The target is a gene transfer agent family protein from Emcibacter, and the sequence used here may be just one domain of it.

Target sequence: MRGREVRLTLDGRERLCVPSFRAIIEIEERLGGLVGLASRAADGDIGLREVSVILWATMDERPVFEDLGQMVLSAGLVNVMAAVRDLLAICLTGGGEPVLPGKS

The binder is a nanobody (VHH) that starts as: QVQLQESGGGLVQAGGSLRLSCAASGSSFSFYQFDWDRQAPGKQRELVATILSNGRTNYADSVKGRFTISRDNAKNTVYLQMNSLKPEDTAVYYCNAKDEADLSGRKSYWGQGTQVTVSS

The site on the target comprises the helical residues R22, A23, E26, R30, R49, V53, W56, A57, F65, E66 and D67, along with the loop residues R62, P63 and V64. All structures and binding effects described here are predicted, not measured.

At the start, the binder's CDR1 loop hydrogen-bonds to target E26 through S28 and sets F31 against target E26, W56, A57 and R62. In CDR2, L52 meets target V64 and R56 forms a salt bridge with target D67. In CDR3, D99 pairs with target R30, while E100, A101 and L103 gather around target W56 and F65. Each round mutates the working design, meaning the best one so far.

## Round 1: D99→W

What happens when D99→W puts a large aromatic side chain in CDR3?

Result: The variant is predicted to bind far worse and is dropped. Tryptophan cannot keep the aspartate's salt bridge to target R30, and no reliable binding arrangement emerges. In this sequence, the ring apparently fails to make up for the lost charge pair.

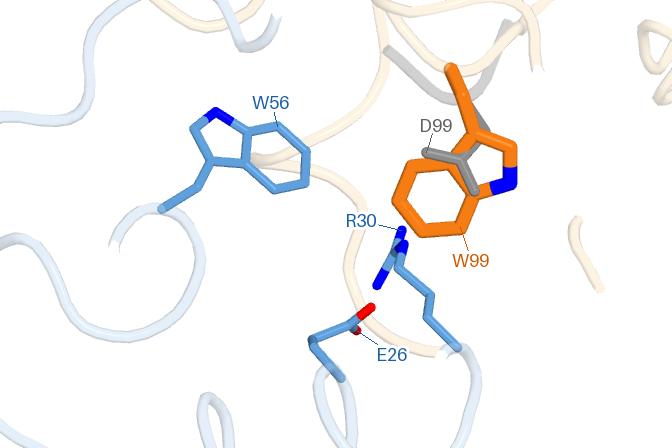
D99→W overlaid on the earlier pose, with the old side chain in gray, the new one in orange and target E26, R30 and W56 in blue. The close-ups each come from a single predicted structure, whose polar contacts are dashed; some don't hold up in repeat predictions, and the text doesn't count them.

## Round 2: F31→L

How does F31→L, a change from aromatic to aliphatic in CDR1, fare?

Result: It is expected to reduce affinity, so F31 stays. Leucine still reaches target E26, W56, A57 and R62. Elsewhere, binder S30 gains a hydrogen bond to target E26, and binder L103 leaves target F65. The broad phenyl ring probably fills this patch more fully than leucine does.

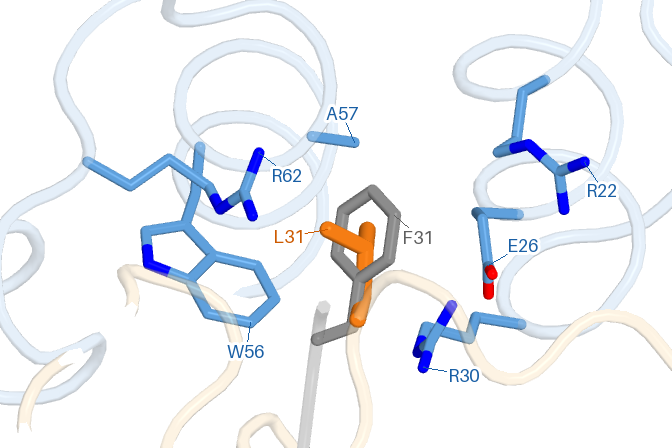
F31→L among target R22, E26, R30, W56, A57 and R62.

## Round 3: S28→I, F31→I, L103→P

What do S28→I, F31→I and L103→P do together?

Result: The trio underperforms badly in silico and is discarded. It removes the hydroxyl that bonds to target E26, the ring beside target W56 and the leucine against target F65. The binder can no longer be placed with confidence, and no single mutation can be blamed.

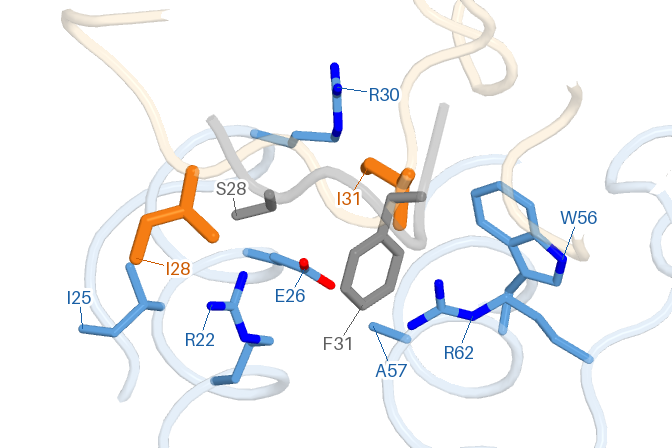
F31→I and S28→I with nearby target residues, including I25, E26 and W56.

## Round 4: F31→P

What follows from F31→P on its own?

Result: This mutation is predicted to diminish binding sharply, leaving the starting design in place. The complex becomes uncertain. Proline likely cannot cover the phenylalanine's patch around target W56 and A57, and it may also distort the CDR1 backbone.

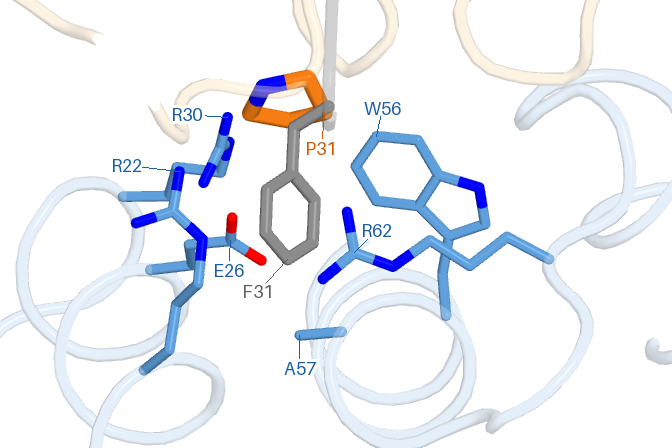
F31→P facing target R22, E26, R30, W56, A57 and R62.

## Round 5: S30→F, D99→W, A101→P

How does the binder respond to S30→F in CDR1 with D99→W and A101→P in CDR3?

Result: It is predicted to bind better, and all three mutations enter the working design. Where S30 only grazes target R62, F30 lies against target R22 and R62, whose long side chains and flat tips suit an aromatic ring. W99 trades the salt bridge for packing with target R30 and V53 and a hydrogen bond to target E26. P101 keeps alanine's contacts with target W56 and F65.

Binder F31 also reaches target A23, while binder Y32 and S53 gain hydrogen bonds to target R30 and R62, respectively. Since D99→W does poorly alone, its effect seems to depend on its companions, though the credit cannot be divided among them.

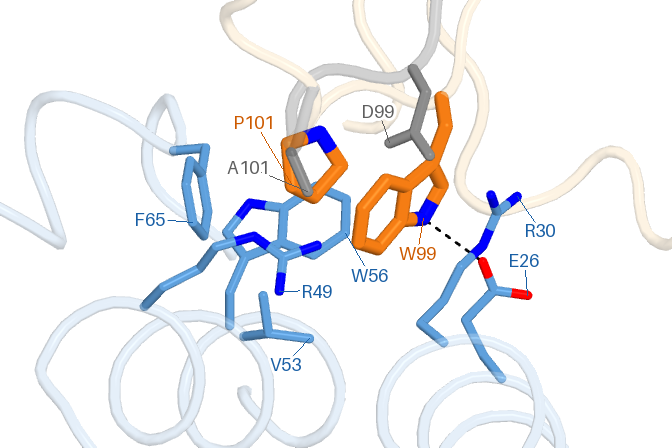
A101→P and D99→W with target E26, R30, R49, V53, W56 and F65.

## Round 6: L52→A

What comes of shortening a CDR2 side chain with L52→A?

Result: The mutation is predicted to boost binding and is carried forward. Leucine by now only brushes target V64, as does alanine. The differences lie elsewhere: binder R56 regains its salt bridge to target D67, and binder E100 contacts target V64 and bonds to the backbone of target F65, although binder F31 loses target A23. The smaller side chain may let its neighbours settle closer.

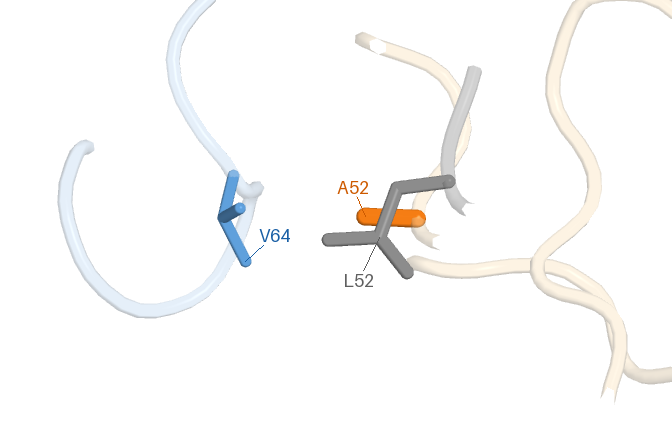
L52→A beside target V64.

## Round 7: F30→I

How does F30→I, exchanging a ring for a branched side chain, turn out?

Result: A large drop in affinity is expected, so F30 remains. Phenylalanine rests against target R22 and R62, with a backbone hydrogen bond to the latter, whereas isoleucine makes no lasting contact. The binder shifts, and its E100 loses target V64. Hydrophobicity alone appears insufficient here.

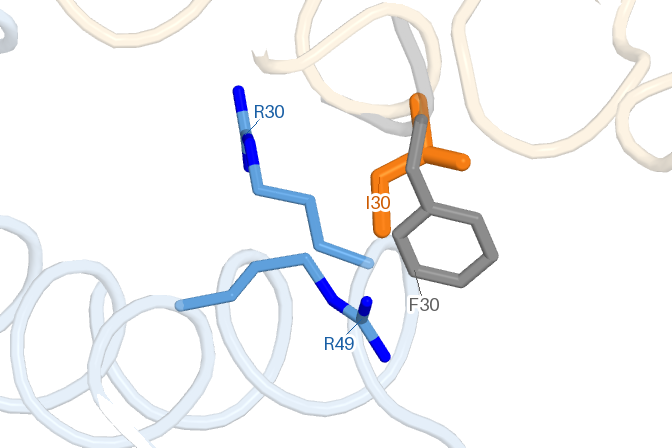
F30→I with target R30 and R49, the old binder overlaid on the new pose.

## Round 8: F31→V

What does F31→V do at the neighbouring position?

Result: The variant is predicted to bind much worse and is set aside. F31 spans target R22, E26, W56, A57 and R62, while the valine variant has no dependable placement. Valine is probably too short to bridge these residues, in line with the milder loss for leucine.

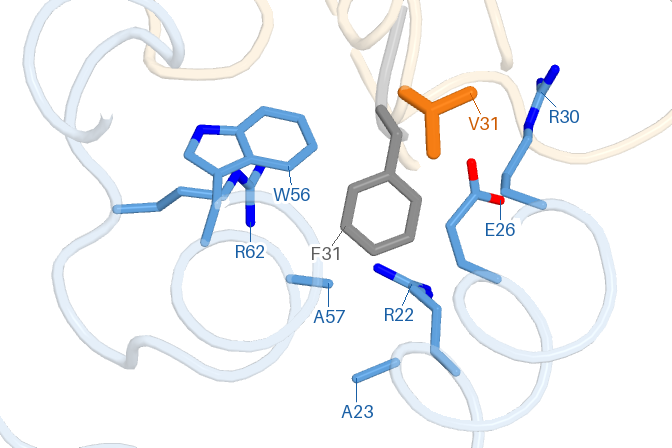
F31→V overlaid on the earlier pose, near target residues including E26, W56, A57 and R62.

## Round 9: A52→G

What happens if A52→G shortens this CDR2 residue again?

Result: Glycine underperforms by a wide margin in silico, and alanine stays. The binder's position becomes unclear, which the loss of a faint contact with target V64 does not explain. Glycine may make CDR2 too flexible, so that small is useful only up to a point.

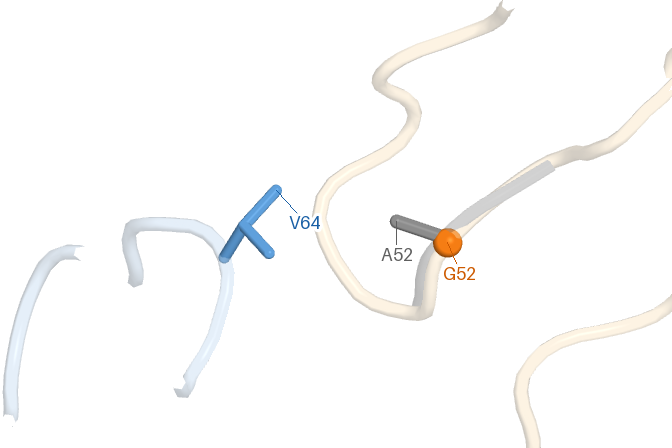
A52→G overlaid on the earlier pose beside target V64.

## Round 10: K107→E

How does the CDR3 charge reversal K107→E affect binding?

Result: It is expected to enhance affinity and joins the working design. Lysine has no stable partner on the target, but glutamate forms a salt bridge with target R30. Binder S53 meanwhile loses its contact with target W56. The gain plausibly comes from giving R30 an acidic partner again, the role once held by binder D99.

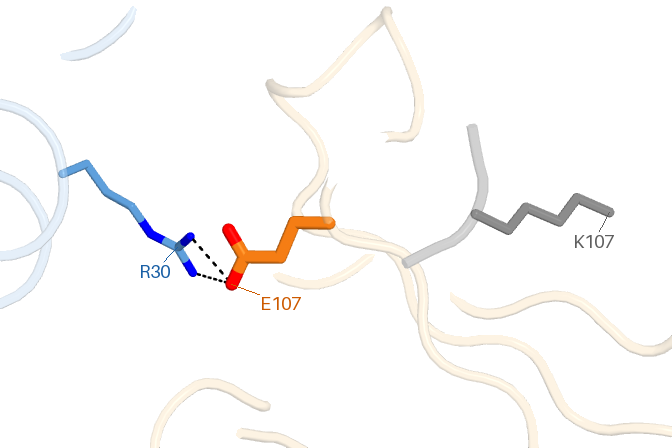
K107→E with target R30, the old binder overlaid on the new pose.

## Round 11: S53→R

What does S53→R, adding length and positive charge to CDR2, bring?

Result: It is predicted to diminish binding greatly and is not kept. Serine hydrogen-bonds to target R62, and with arginine no convincing complex forms. Crowding and repulsion between the two arginines are both reasonable explanations.

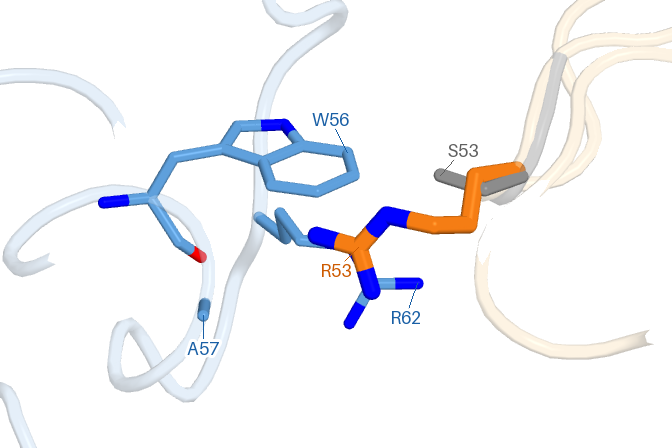
S53→R overlaid on the earlier pose near target W56, A57 and R62.

## Round 12: P101→G

How does CDR3 respond to P101→G?

Result: The binder is predicted to bind far worse, so proline is retained. P101 nestles against target V53, W56 and F65, whereas the glycine variant cannot be reliably positioned. Removing the ring likely costs both hydrophobic contact and loop rigidity.

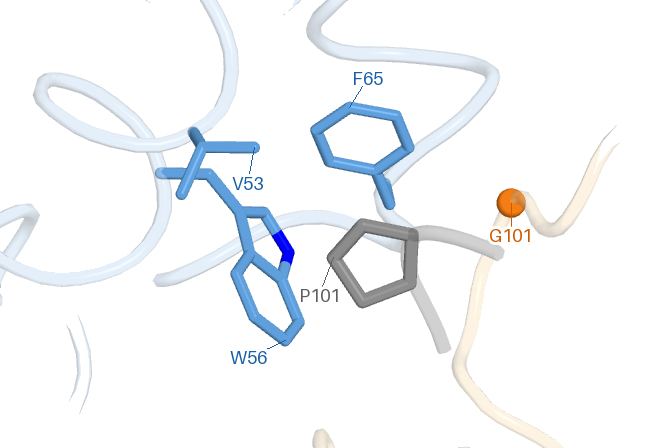
P101→G overlaid on the earlier pose against target V53, W56 and F65.

## Round 13: F30→H, S53→E, P101→T

What is the joint effect of F30→H, S53→E and P101→T?

Result: The set is expected to reduce affinity steeply and is rejected. It alters the ring against target R22 and R62, the hydrogen bond to R62, and the packing with target V53, W56 and F65. Added polarity may suit the packing positions poorly, but with an uncertain complex and simultaneous changes, the cause stays open.

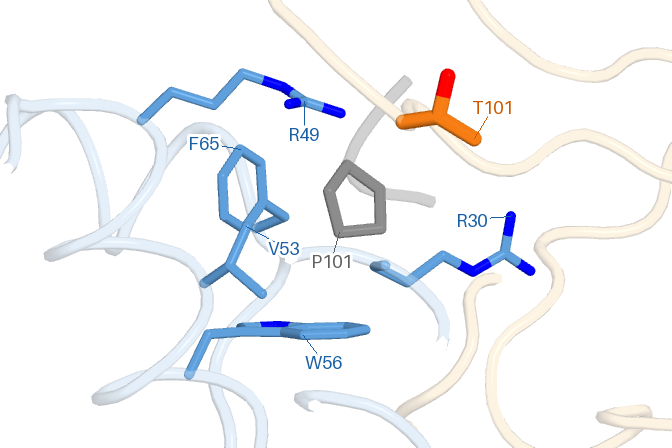
P101→T overlaid on the earlier pose with target R30, R49, V53, W56 and F65.

## Round 14: F30→S, W99→D, E107→K

What happens when F30→S, W99→D and E107→K restore three starting residues?

Result: The variant strongly underperforms the working design in silico and is dropped. S30 only skims target R22 and R62. D99 recovers its salt bridge to target R30, but the bridge from position 107 goes, as do tryptophan's contacts with target E26 and V53. Binder Y32 and S53 lose their hydrogen bonds, and binder P101 loses target V53.

New contacts, including a backbone hydrogen bond from binder S27 to target R22, apparently do not compensate. This supports F30, W99 and E107 as a group.

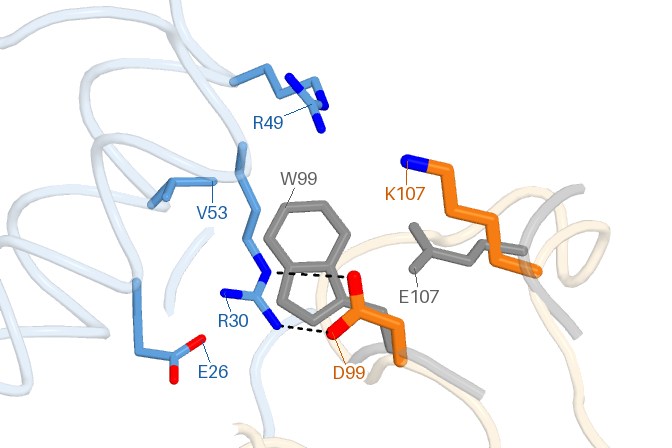
W99→D and E107→K with target E26, R30, R49 and V53.

## Round 15: F31→K, A52→V, P101→F

How do F31→K, A52→V and P101→F, one in each CDR, fare together?

Result: They are predicted to diminish binding severely, and none is kept. No trustworthy arrangement is found. Lysine puts a charge where a ring meets target W56 and R62, valine adds bulk near target V64, and phenylalanine may overfill proline's place by target V53 and F65. Any of these could contribute.

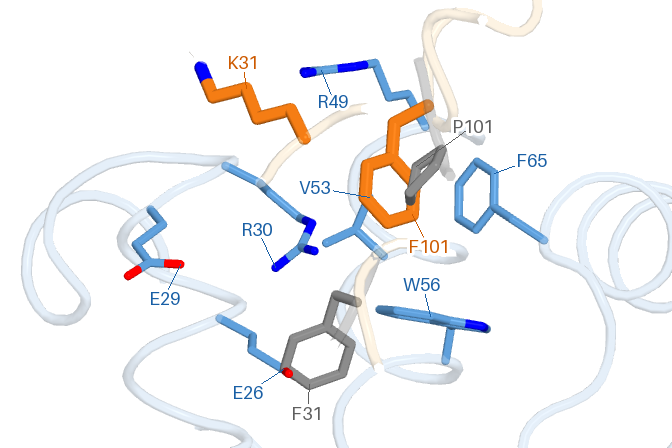
P101→F and F31→K with target residues including E26, R30, V53, W56 and F65.

## Round 16: E100→R

What does the CDR3 charge reversal E100→R do?

Result: Arginine is expected to reduce affinity substantially, so E100 stays. Glutamate lies along target W56, V64 and F65 and hydrogen-bonds to the F65 backbone. The variant's placement is unresolved, perhaps because an arginine side chain cannot accept a hydrogen bond as a carboxylate does.

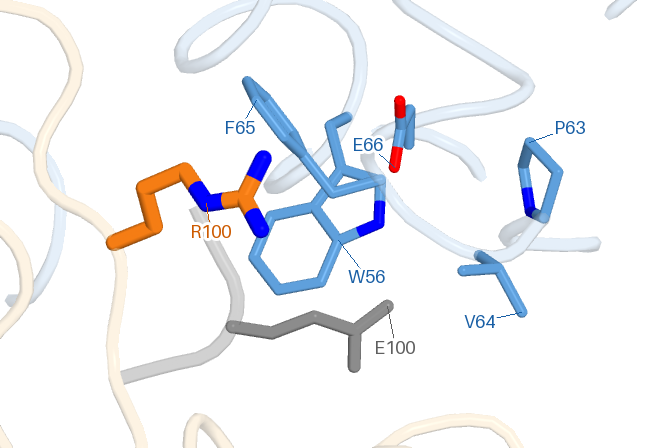
E100→R overlaid on the earlier pose near target W56, P63, V64, F65 and E66.

## Round 17: F30→Y, R56→Q, E100→H

What follows from combining F30→Y, R56→Q and E100→H?

Result: This variant is predicted to bind far worse and is discarded. Glutamine gives up the salt bridge to target D67, histidine replaces the carboxylate by the target F65 backbone, and tyrosine adds a hydroxyl near target R22 and R62. The complex is poorly defined, and the individual effects cannot be separated.

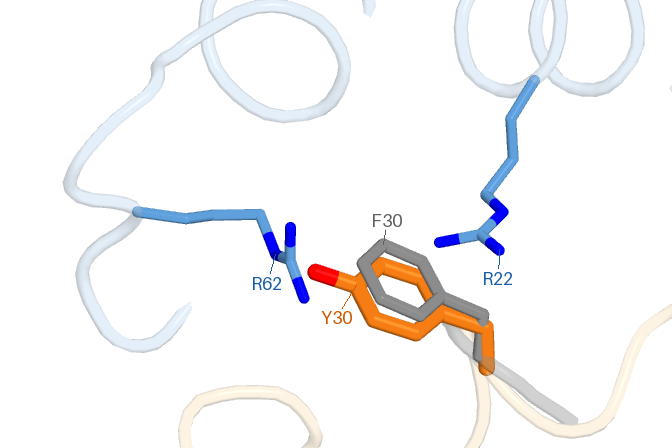
F30→Y overlaid on the earlier pose beside target R22 and R62.

## Round 18: Y32→F

What happens when Y32→F removes a hydroxyl from CDR1?

Result: Predicted binding is about the same, and the working design keeps tyrosine. The hydrogen bond to target R30 gives way to a glancing contact. That bond seems to add little, possibly because binder W99 and E107 already engage R30.

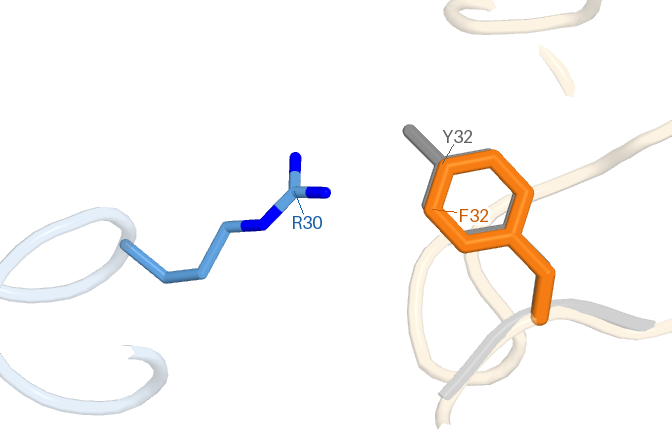
Y32→F beside target R30.

## The best design

The best design carries S30→F, L52→A, D99→W, A101→P and K107→E, and it is predicted to bind far better than the starting nanobody.

Final sequence: QVQLQESGGGLVQAGGSLRLSCAASGSSFFFYQFDWDRQAPGKQRELVATIASNGRTNYADSVKGRFTISRDNAKNTVYLQMNSLKPEDTAVYYCNAKWEPDLSGRESYWGQGTQVTVSS

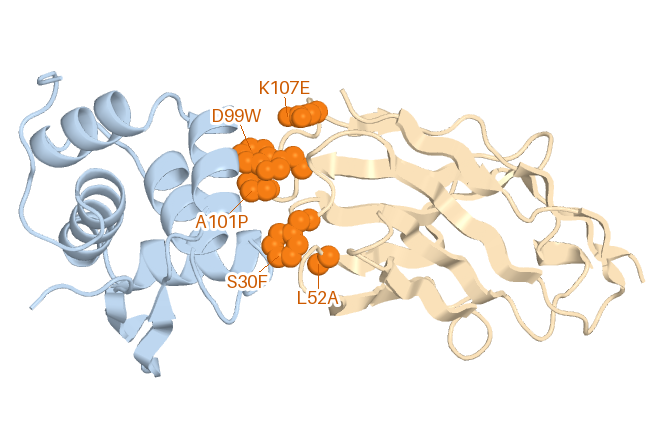
The final complex, with the target in pale blue, the binder in pale orange and the side chains that differ from the start as orange spheres.

## What this target wants

In CDR1, the predictions favor phenylalanine at binder position 30, against target R22 and R62, and at 31, across the patch around target E26, W56 and A57. Position 32 accepts tyrosine or phenylalanine.

In CDR3, they favor W99 against target R30 and V53 when accompanied by binder F30 and P101, with the compact proline covering target V53, W56 and F65. Glutamate suits position 100, by the target F65 backbone, and position 107, opposite target R30. In CDR2, the favored pattern is alanine at 52 and a small polar serine at 53, facing target R62. Binder R56 pairs with target D67, though its contribution is never tested alone.

The predictions argue against aliphatic replacements at binder positions 30 and 31, glycine at 52 or 101, positive charge at 53, 100 or 107, and introducing W99 by itself.